# Fitting a Helical Minibinder to a Tautomerase-Like Protein

How does a small helical protein hold on to a surface built largely from loops? The site before us mixes nonpolar prolines and leucines, exposed backbone groups and positively charged side chains. Any partner has to displace water from this mixture and offer something in return.

The target is a 4-oxalocrotonate tautomerase-like domain-containing protein from Actinomycetes, and the binder is a minibinder of 81 residues. Every structure and every verdict on binding here is predicted, and none is measured.

Target sequence: MVSVVATTDLPLERVDIPQFVDRLGEAARIGLGLPPGLRSVYLVPLTKEYTTAKDGFEATIVLYSAPGKTLEQKRAAIADLNSVVQSYDWGGDAKVVVIIKEHEPENVGVNGVLRWDTLNQPSE

Starting binder: SVSLPRAEQEIALDWALAAGLVTDAGYGAGDPYDNEYAFMKFFAKYPDIAATFTRMNSAEYDRLLRRLHELYLERRRREQQ

The two are predicted to dock like this:
Amino acid sequence: MVSVVATTDLPLERVDIPQFVDRLGEAARIGLGLPPGLRSVYLVPLTKEYTTAKDGFEATIVLYSAPGKTLEQKRAAIADLNSVVQSYDWGGDAKVVVIIKEHEPENVGVNGVLRWDTLNQPSE
Amino acid sequence: SVSLPRAEQEIALDWALAAGLVTDAGYGAGDPYDNEYAFMKFFAKYPDIAATFTRMNSAEYDRLLRRLHELYLERRRREQQ
């Protein structure tokens, strides 16, 4: 499972937002070598006055991922996410920063249950 | 997908059963986190087969899981004879 959080001042009125969200999720999933459906995407739109950039646009995309991804997978995810953003005409330059944060099972909870506990249960 | 040869489908079925994606009742997504850990083990053992899954879209993946469920039912019928 990869969680994708994209915070951006990109002019999102220029794009089909559901499609953009889907393409970001697929880029991260495929880059990290995950089968279909193992991704969640959160798009956080900002207007330019809430960012430090004066010219052009920016997106910071944080990937929260289980550990064990290779450098090649990380390179692919970073390249593919950038390609998705750059494939649109934003009316200005877009700077894309990708940060990959791996999370250990003892630091992840799902629906109130620690991931470490789920992985270390003795039952089949 | 239909692009996997039968021998590779049998290997993928063993993984899908271990991951809980295929059961007596059918096929499904399972728990995304359990699915990923099972998939990482599968990728380590059969990287070329597992890499094919990465390139699938959701429709192709659903068709593959449906096919794997059919293979499971065939396997069960043979074992009961």
């Amino acid at each position: 499972m990869v969680s994708v959080v994209a915070t951006t001042d990109l002019p999102l009125e220029r794009v089909d937002i559901p499609q953009f969200v889907d393409r970001l999720g697929e880029a991260a999933r495929i880059g990290l070598g995950l089968p279909p459906g193992l991704r969640s995407v959160y798009l956080v739109p900002l207007t330019k006055e809430y960012t430090t950039a004066k010219d052009g646009f920016e997106a910071t995309i944080v990937l929260y991922s289980a550990p064990g991804k290779t450098l090649e997978q990380k390179r692919a995810a970073i390249a593919d996410l950038n390609s998705v953003v750059q494939s649109y005409d934003w009316g200005g330059d877009a700077k894309v920063v990708v940060i990959i944060k791996e999370h250990e099972p003892e630091n992840v909870g799902v629906n109130g249950v620690l991931r470490w506990d789920t992985l270390n249960q003795p039952s089949e | 997908s239909v692009s996997l040869p039968r021998a590779e489908q049998e290997i993928a079925l063993d993984w899908a059963l271990a991951a809980g994606l295929v059961t007596d009742a059918g096929y499904g997504a399972g728990d995304p986190y359990d699915n990923e850990y099972a998939f990482m083990k599968f990728f380590a053992k059969y990287p070329d087969i597992a890499a094919t899954f990465t390139r699938m879209n959701s429709a192709e993946y659903d068709r593959l899981l449906r096919r794997l469920h059919e293979l499971y039912l065939e396997r069960r019928r043979r074992e009961q004879q």

Each trial makes one mutation in the working design, meaning the best design so far, and is judged against it.

## The middle of helix 2

We begin with D34E, in the binder's second helix, and the prediction is essentially unchanged. The aspartate forms a salt bridge with target R115. Glutamate keeps that bridge and also rests against the arginine. The charge pair apparently tolerates an extra methylene without profiting from it, and we keep D34.

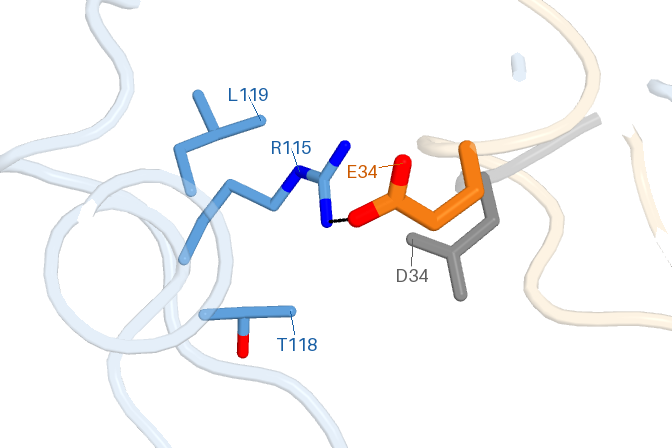
The D34E mutation near target R115, T118 and L119, with the old side chain in gray, the new one in orange and target residues in blue. In every panel, a dashed line is a polar contact in that particular model; the text follows the consensus of the predictions, so the two can differ.

Next is F39V, which comes out level in the prediction. The phenylalanine lies against target P35. Valine still meets that proline and also reaches target L38, while binder F43 joins in at P35. Meanwhile, binder Y33 loses touch with target R115, and binder N35 with target L38. These gains and losses may simply cancel, and F39 stays.

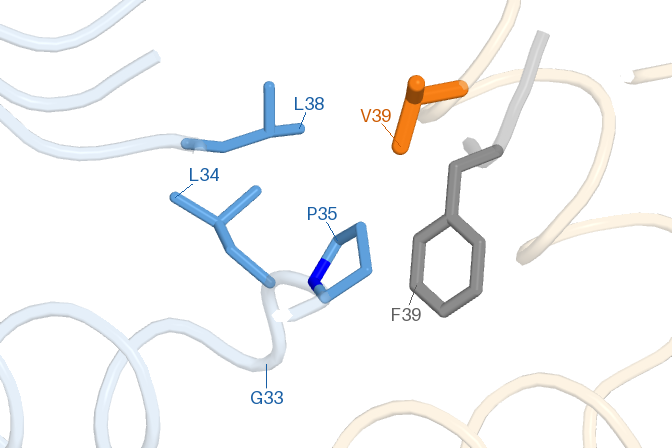
The F39V mutation beside target G33, L34, P35 and L38.

At the same position, F39M is about as likely to bind as the working design, by the model. The flexible methionine covers target P35 and adds target L34. So an aromatic ring does not seem essential here, since quite different nonpolar shapes serve equally well. We continue with the starting sequence.

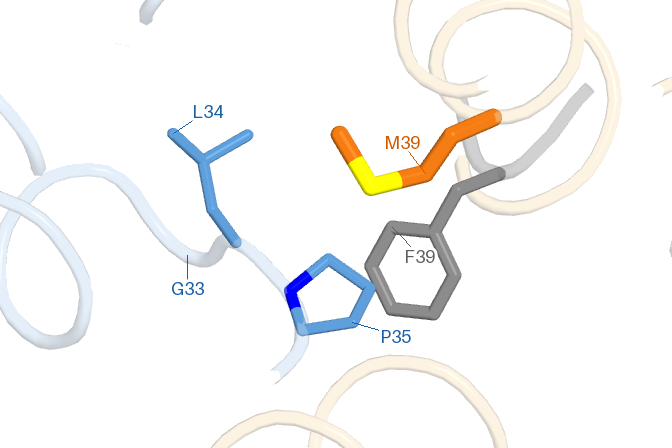
The F39M mutation beside target G33, L34 and P35.

With E36W, the design is predicted to bind worse. Consider what the glutamate does: it hydrogen-bonds to the backbone of target M1, leans on target L34 and forms a salt bridge with target K69. Tryptophan has no carboxylate to supply those polar interactions, which is a plausible reason for the decline. The model cannot place the new side chain reliably, so its contacts are unknown, and we keep E36.

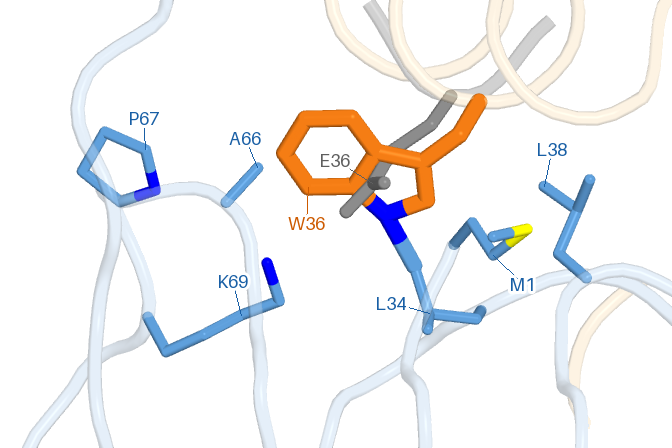
The E36W mutation among target M1, L34, L38, A66, P67 and K69.

## Around the target's prolines and N-terminus

Now we move to the loop after binder helix 3, where N57T comes out ahead in the prediction. Asparagine and threonine both only graze target P36. Elsewhere, binder M40 gains contact with target K69, which could reflect a small shift in how the binder sits, but the local contacts do not explain the gain. T57 enters the working design.

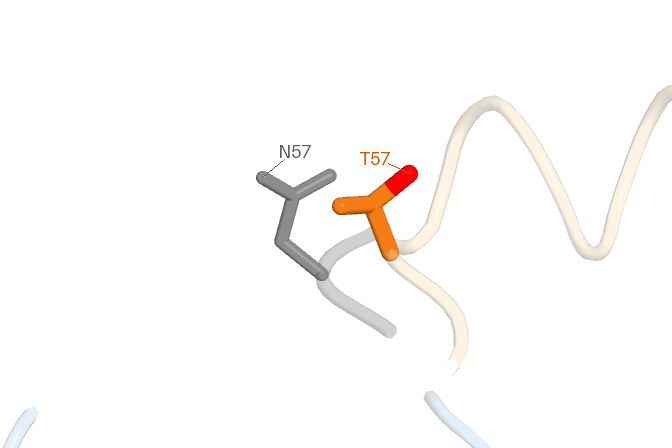
The N57T mutation, with no target residue near enough to be drawn.

P32I, at the start of helix 2, gives a poorer predicted binder. The proline sits against target M1, whereas the position of the isoleucine is uncertain. Proline restricts the backbone and often suits the first turn of a helix, so the mutation may disturb both the local shape and the fit to the methionine. P32 remains.

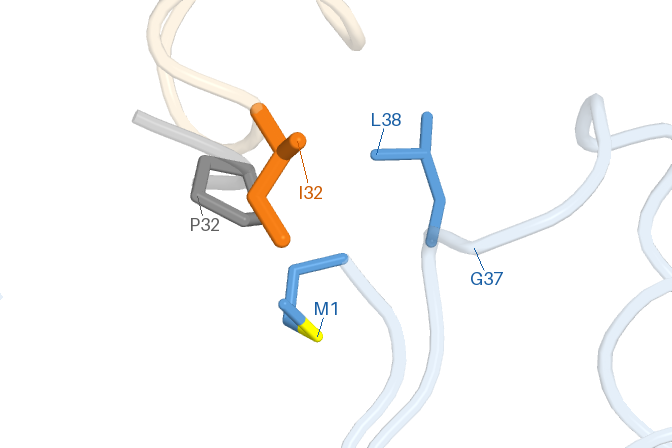
The P32I mutation near target M1, G37 and L38.

In helix 4, Y61R is predicted to bind far worse. The tyrosine spans target P35 and P36, a familiar arrangement because aromatic faces associate well with proline rings. The model finds no dependable placement for the arginine. A flexible, charged chain is probably a poor substitute for a flat ring over this nonpolar patch, and we retain Y61.

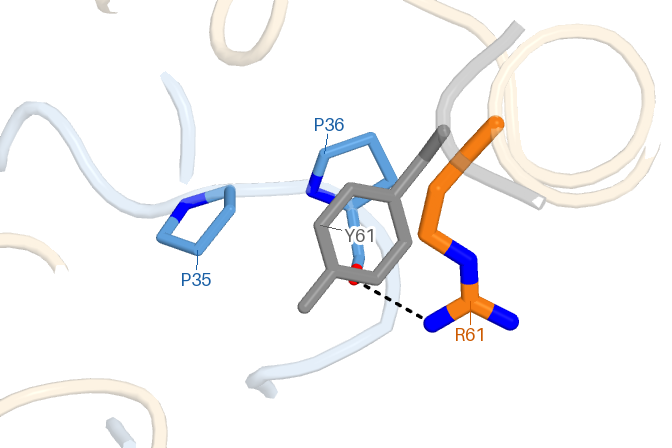
The Y61R mutation beside target P35 and P36.

## Where helices 2 and 3 meet the target

Back in helix 2, A38Y is predicted to stabilize the complex. The alanine has no consistent contact with the target, while tyrosine is long enough to reach target L119. Laying a ring against that leucine plausibly buries more nonpolar surface at the edge of the site. The working design now carries Y38 along with T57.

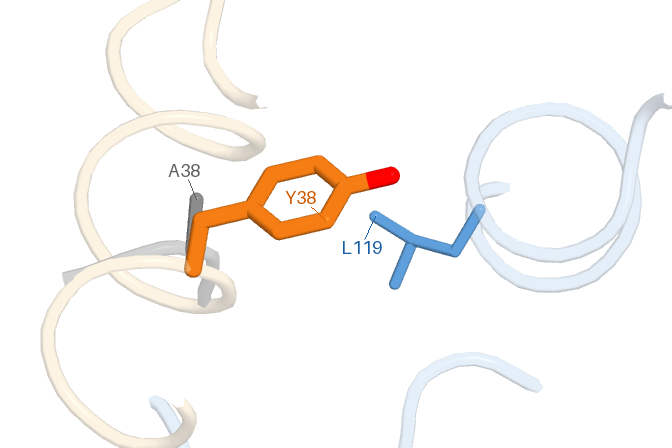
The A38Y mutation beside target L119.

In helix 3, F53I comes out far ahead in the prediction. Both side chains touch target P35, so the visible differences lie elsewhere. Binder P32 gains contact with target L38, and binder T54 with target L34. Binder E36 gives up its contact and hydrogen bond with target A66, and it stops nestling against target M1, although it still hydrogen-bonds to the M1 backbone.

One reading is that the smaller, branched isoleucine lets the binder settle differently against the target's proline-bearing loop. We carry I53 forward with Y38 and T57.

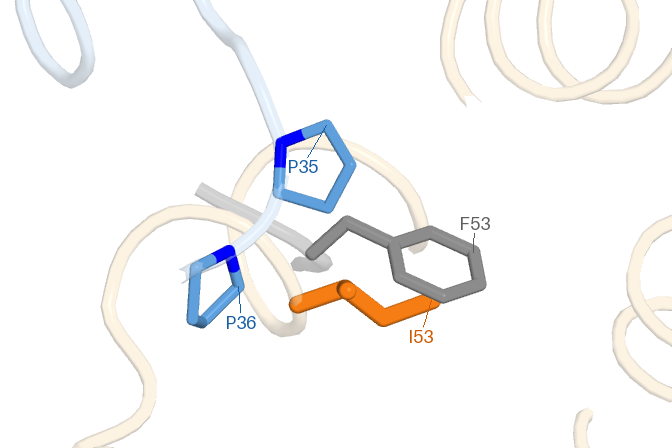
The F53I mutation beside target P35 and P36.

Returning to position 36, E36P makes the design far less likely to bind, by the model. The proline touches target L38, but the glutamate's links to target M1, L34 and K69 are gone. Binder P32 gains a backbone hydrogen bond with target M1, and binder Y37 reaches target A66 and P105. However, P32 leaves target L38, and binder T54 loses its hydrogen bond to the backbone of target L34.

Proline may also strain the helix. Still, the loss of the carboxylate is what this mutation shares with E36W, which suggests that the acid matters. The glutamate stays.

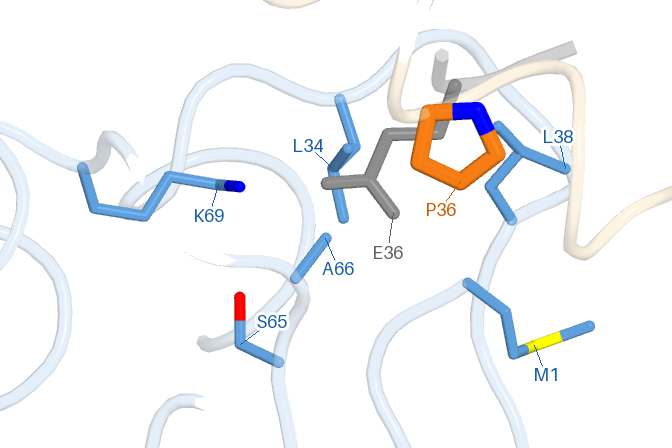
The E36P mutation among target M1, L34, L38, S65, A66 and K69.

R55V, in helix 3, yields a much poorer predicted binder. Either residue only brushes target I30, so direct contact tells us little. Look instead at its neighbor, binder T54, which loses its hydrogen bonds to the backbone of target G33 and L34. Binder F39 now meets those residues, and binder P32 parts from target L38. Valine is less comfortable in a helix than arginine and may displace the threonine. We keep R55.

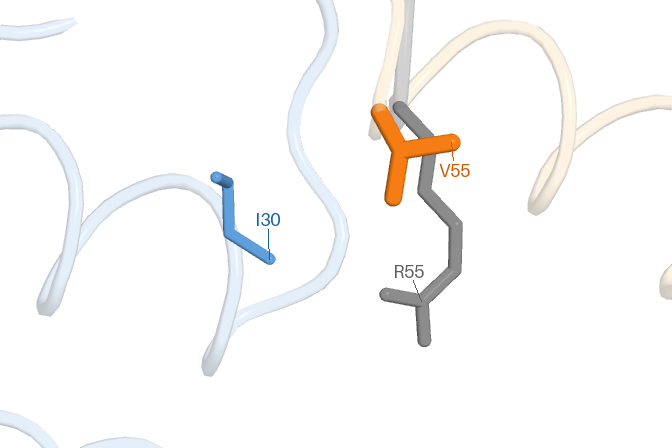
The R55V mutation near target I30.

## Along the target's C-terminal helix

Y37L falls behind in the prediction. The binder's tyrosine rests on target L119, whereas leucine makes only glancing contact with target R115 and L119. Nonpolar character alone seems insufficient here, perhaps because leucine lacks the reach and breadth of the ring. Y37 is retained.

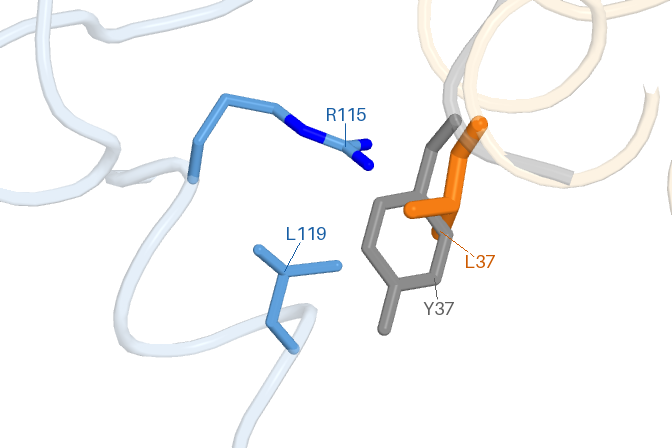
The Y37L mutation near target R115 and L119.

One helical turn away, D34L is predicted to destabilize the complex. The salt bridge to target R115 disappears, and the leucine lies against target T118 and L119 instead. Binder Y33 also changes partners, leaving target M1 and V110 for target A66 and P105. Recall that glutamate at position 34 keeps the bridge at no predicted cost. Together, these trials suggest that negative charge is the useful property, and D34 stays.

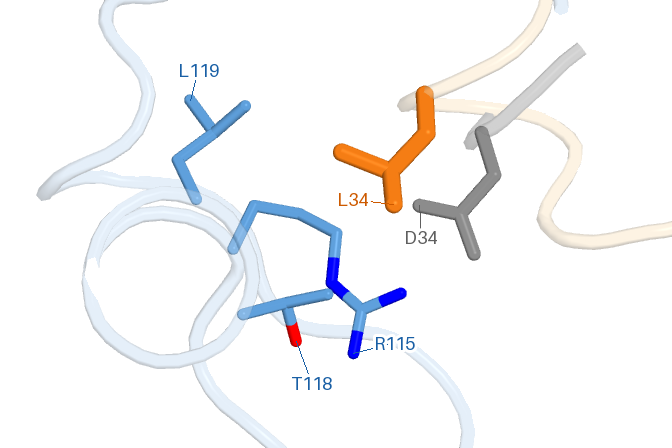
The D34L mutation near target R115, T118 and L119.

## The target loop from G33 to L38

With N35Y, the design is predicted to bind much worse. The binder's asparagine touches target L38. Tyrosine keeps that contact, adds target P35 and hydrogen-bonds to the backbone of target P36, all of which looks attractive locally. But binder T54 loses its hydrogen bonds to target G33 and L34, and binder E36 takes the place of binder P32 at target L38. The bulky ring may win its own contacts by pushing the rest of the interface out of position. We stay with N35.

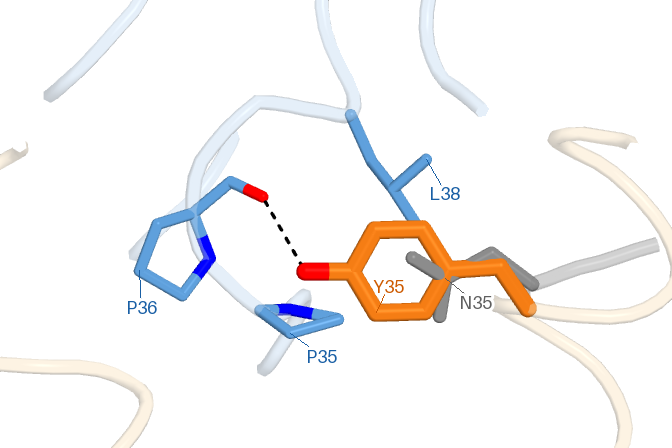
The N35Y mutation beside target P35, P36 and L38.

Y61W comes out far behind in the prediction. Where tyrosine covers target P35 and P36, tryptophan meets only P36. Binder W15 picks up P35, and binder P32 loses target L38. Since arginine also fares badly here, the position seems to depend on a ring of suitable size and shape, and being aromatic is not enough. Y61 remains.

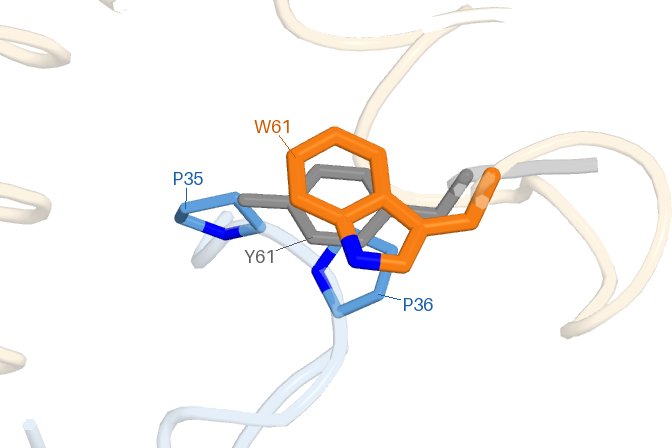
The Y61W mutation beside target P35 and P36.

By the model, F39S leaves the design far less likely to bind. Serine still touches target P35, and binder F43 joins it there, as it does with valine. Yet binder T54 loses its hydrogen bonds to target G33 and L34, and binder P32 separates from target L38. Valine and methionine are tolerated, though in an earlier working design, so a small polar side chain probably offers this loop too little nonpolar support. We keep F39.

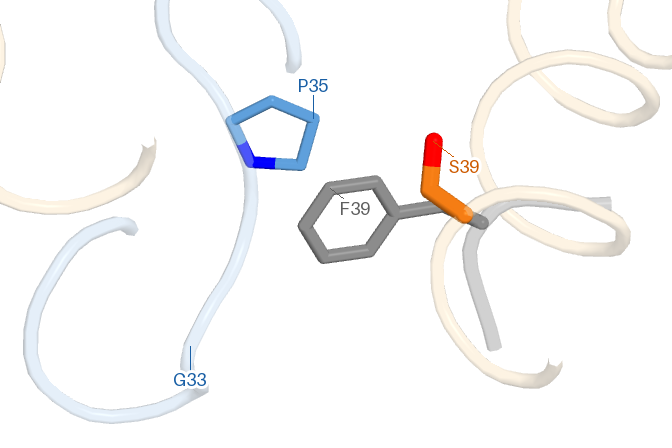
The F39S mutation beside target G33 and P35.

## The interface as a whole

The best design overall combines A38Y, F53I and N57T. It is predicted to bind far better than the start, and its interface is modelled with confidence.

Final binder: SVSLPRAEQEIALDWALAAGLVTDAGYGAGDPYDNEYYFMKFFAKYPDIAATITRMTSAEYDRLLRRLHELYLERRRREQQ

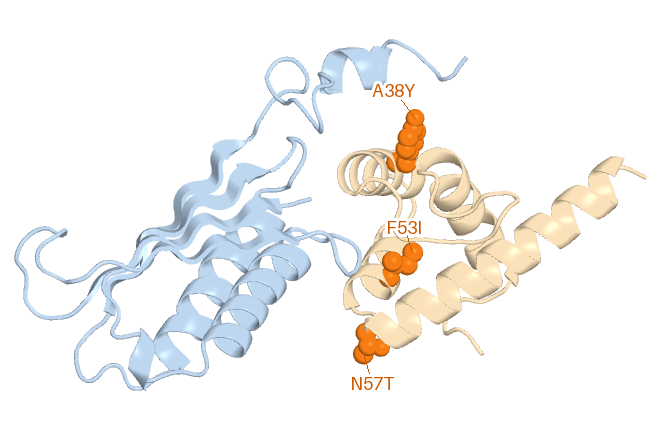
The whole final complex, with the target in pale blue, the binder in pale orange and the side chains that differ from the start as orange spheres.

So what does this target want from a binder? First, the predictions favor acids facing its positive charges. Binder D31 and D34 pair with target R115, with glutamate also acceptable at 34, and binder E36 engages both target K69 and the backbone of target M1.

Second, they favor nonpolar side chains of well-matched size. Around the target's P35 and P36, that means tyrosine at binder position 61, isoleucine over phenylalanine at 53, and a hydrophobic residue at 39. Binder P32 and Y33 cover target M1, and binder Y37 reaches target L119. Tyrosine at 38 and threonine at 57 are also favored, although neither is among the steady contacts of the final model.

Third, they favor keeping binder T54 hydrogen-bonded to the backbone of target G33 and L34, and binder P32 against target L38. Several of the largest predicted setbacks disturb these contacts from a distance, though that association does not prove cause.

The predictions argue against removing the binder's acid at 34 or 36, replacing its proline at 32 with isoleucine, or trading its tyrosine at 37 for leucine. They also disfavor a bulky ring at 35, serine at 39, valine at 55, and arginine or tryptophan at 61. On this surface, a new contact seems to help only when the rest of the binder stays well seated.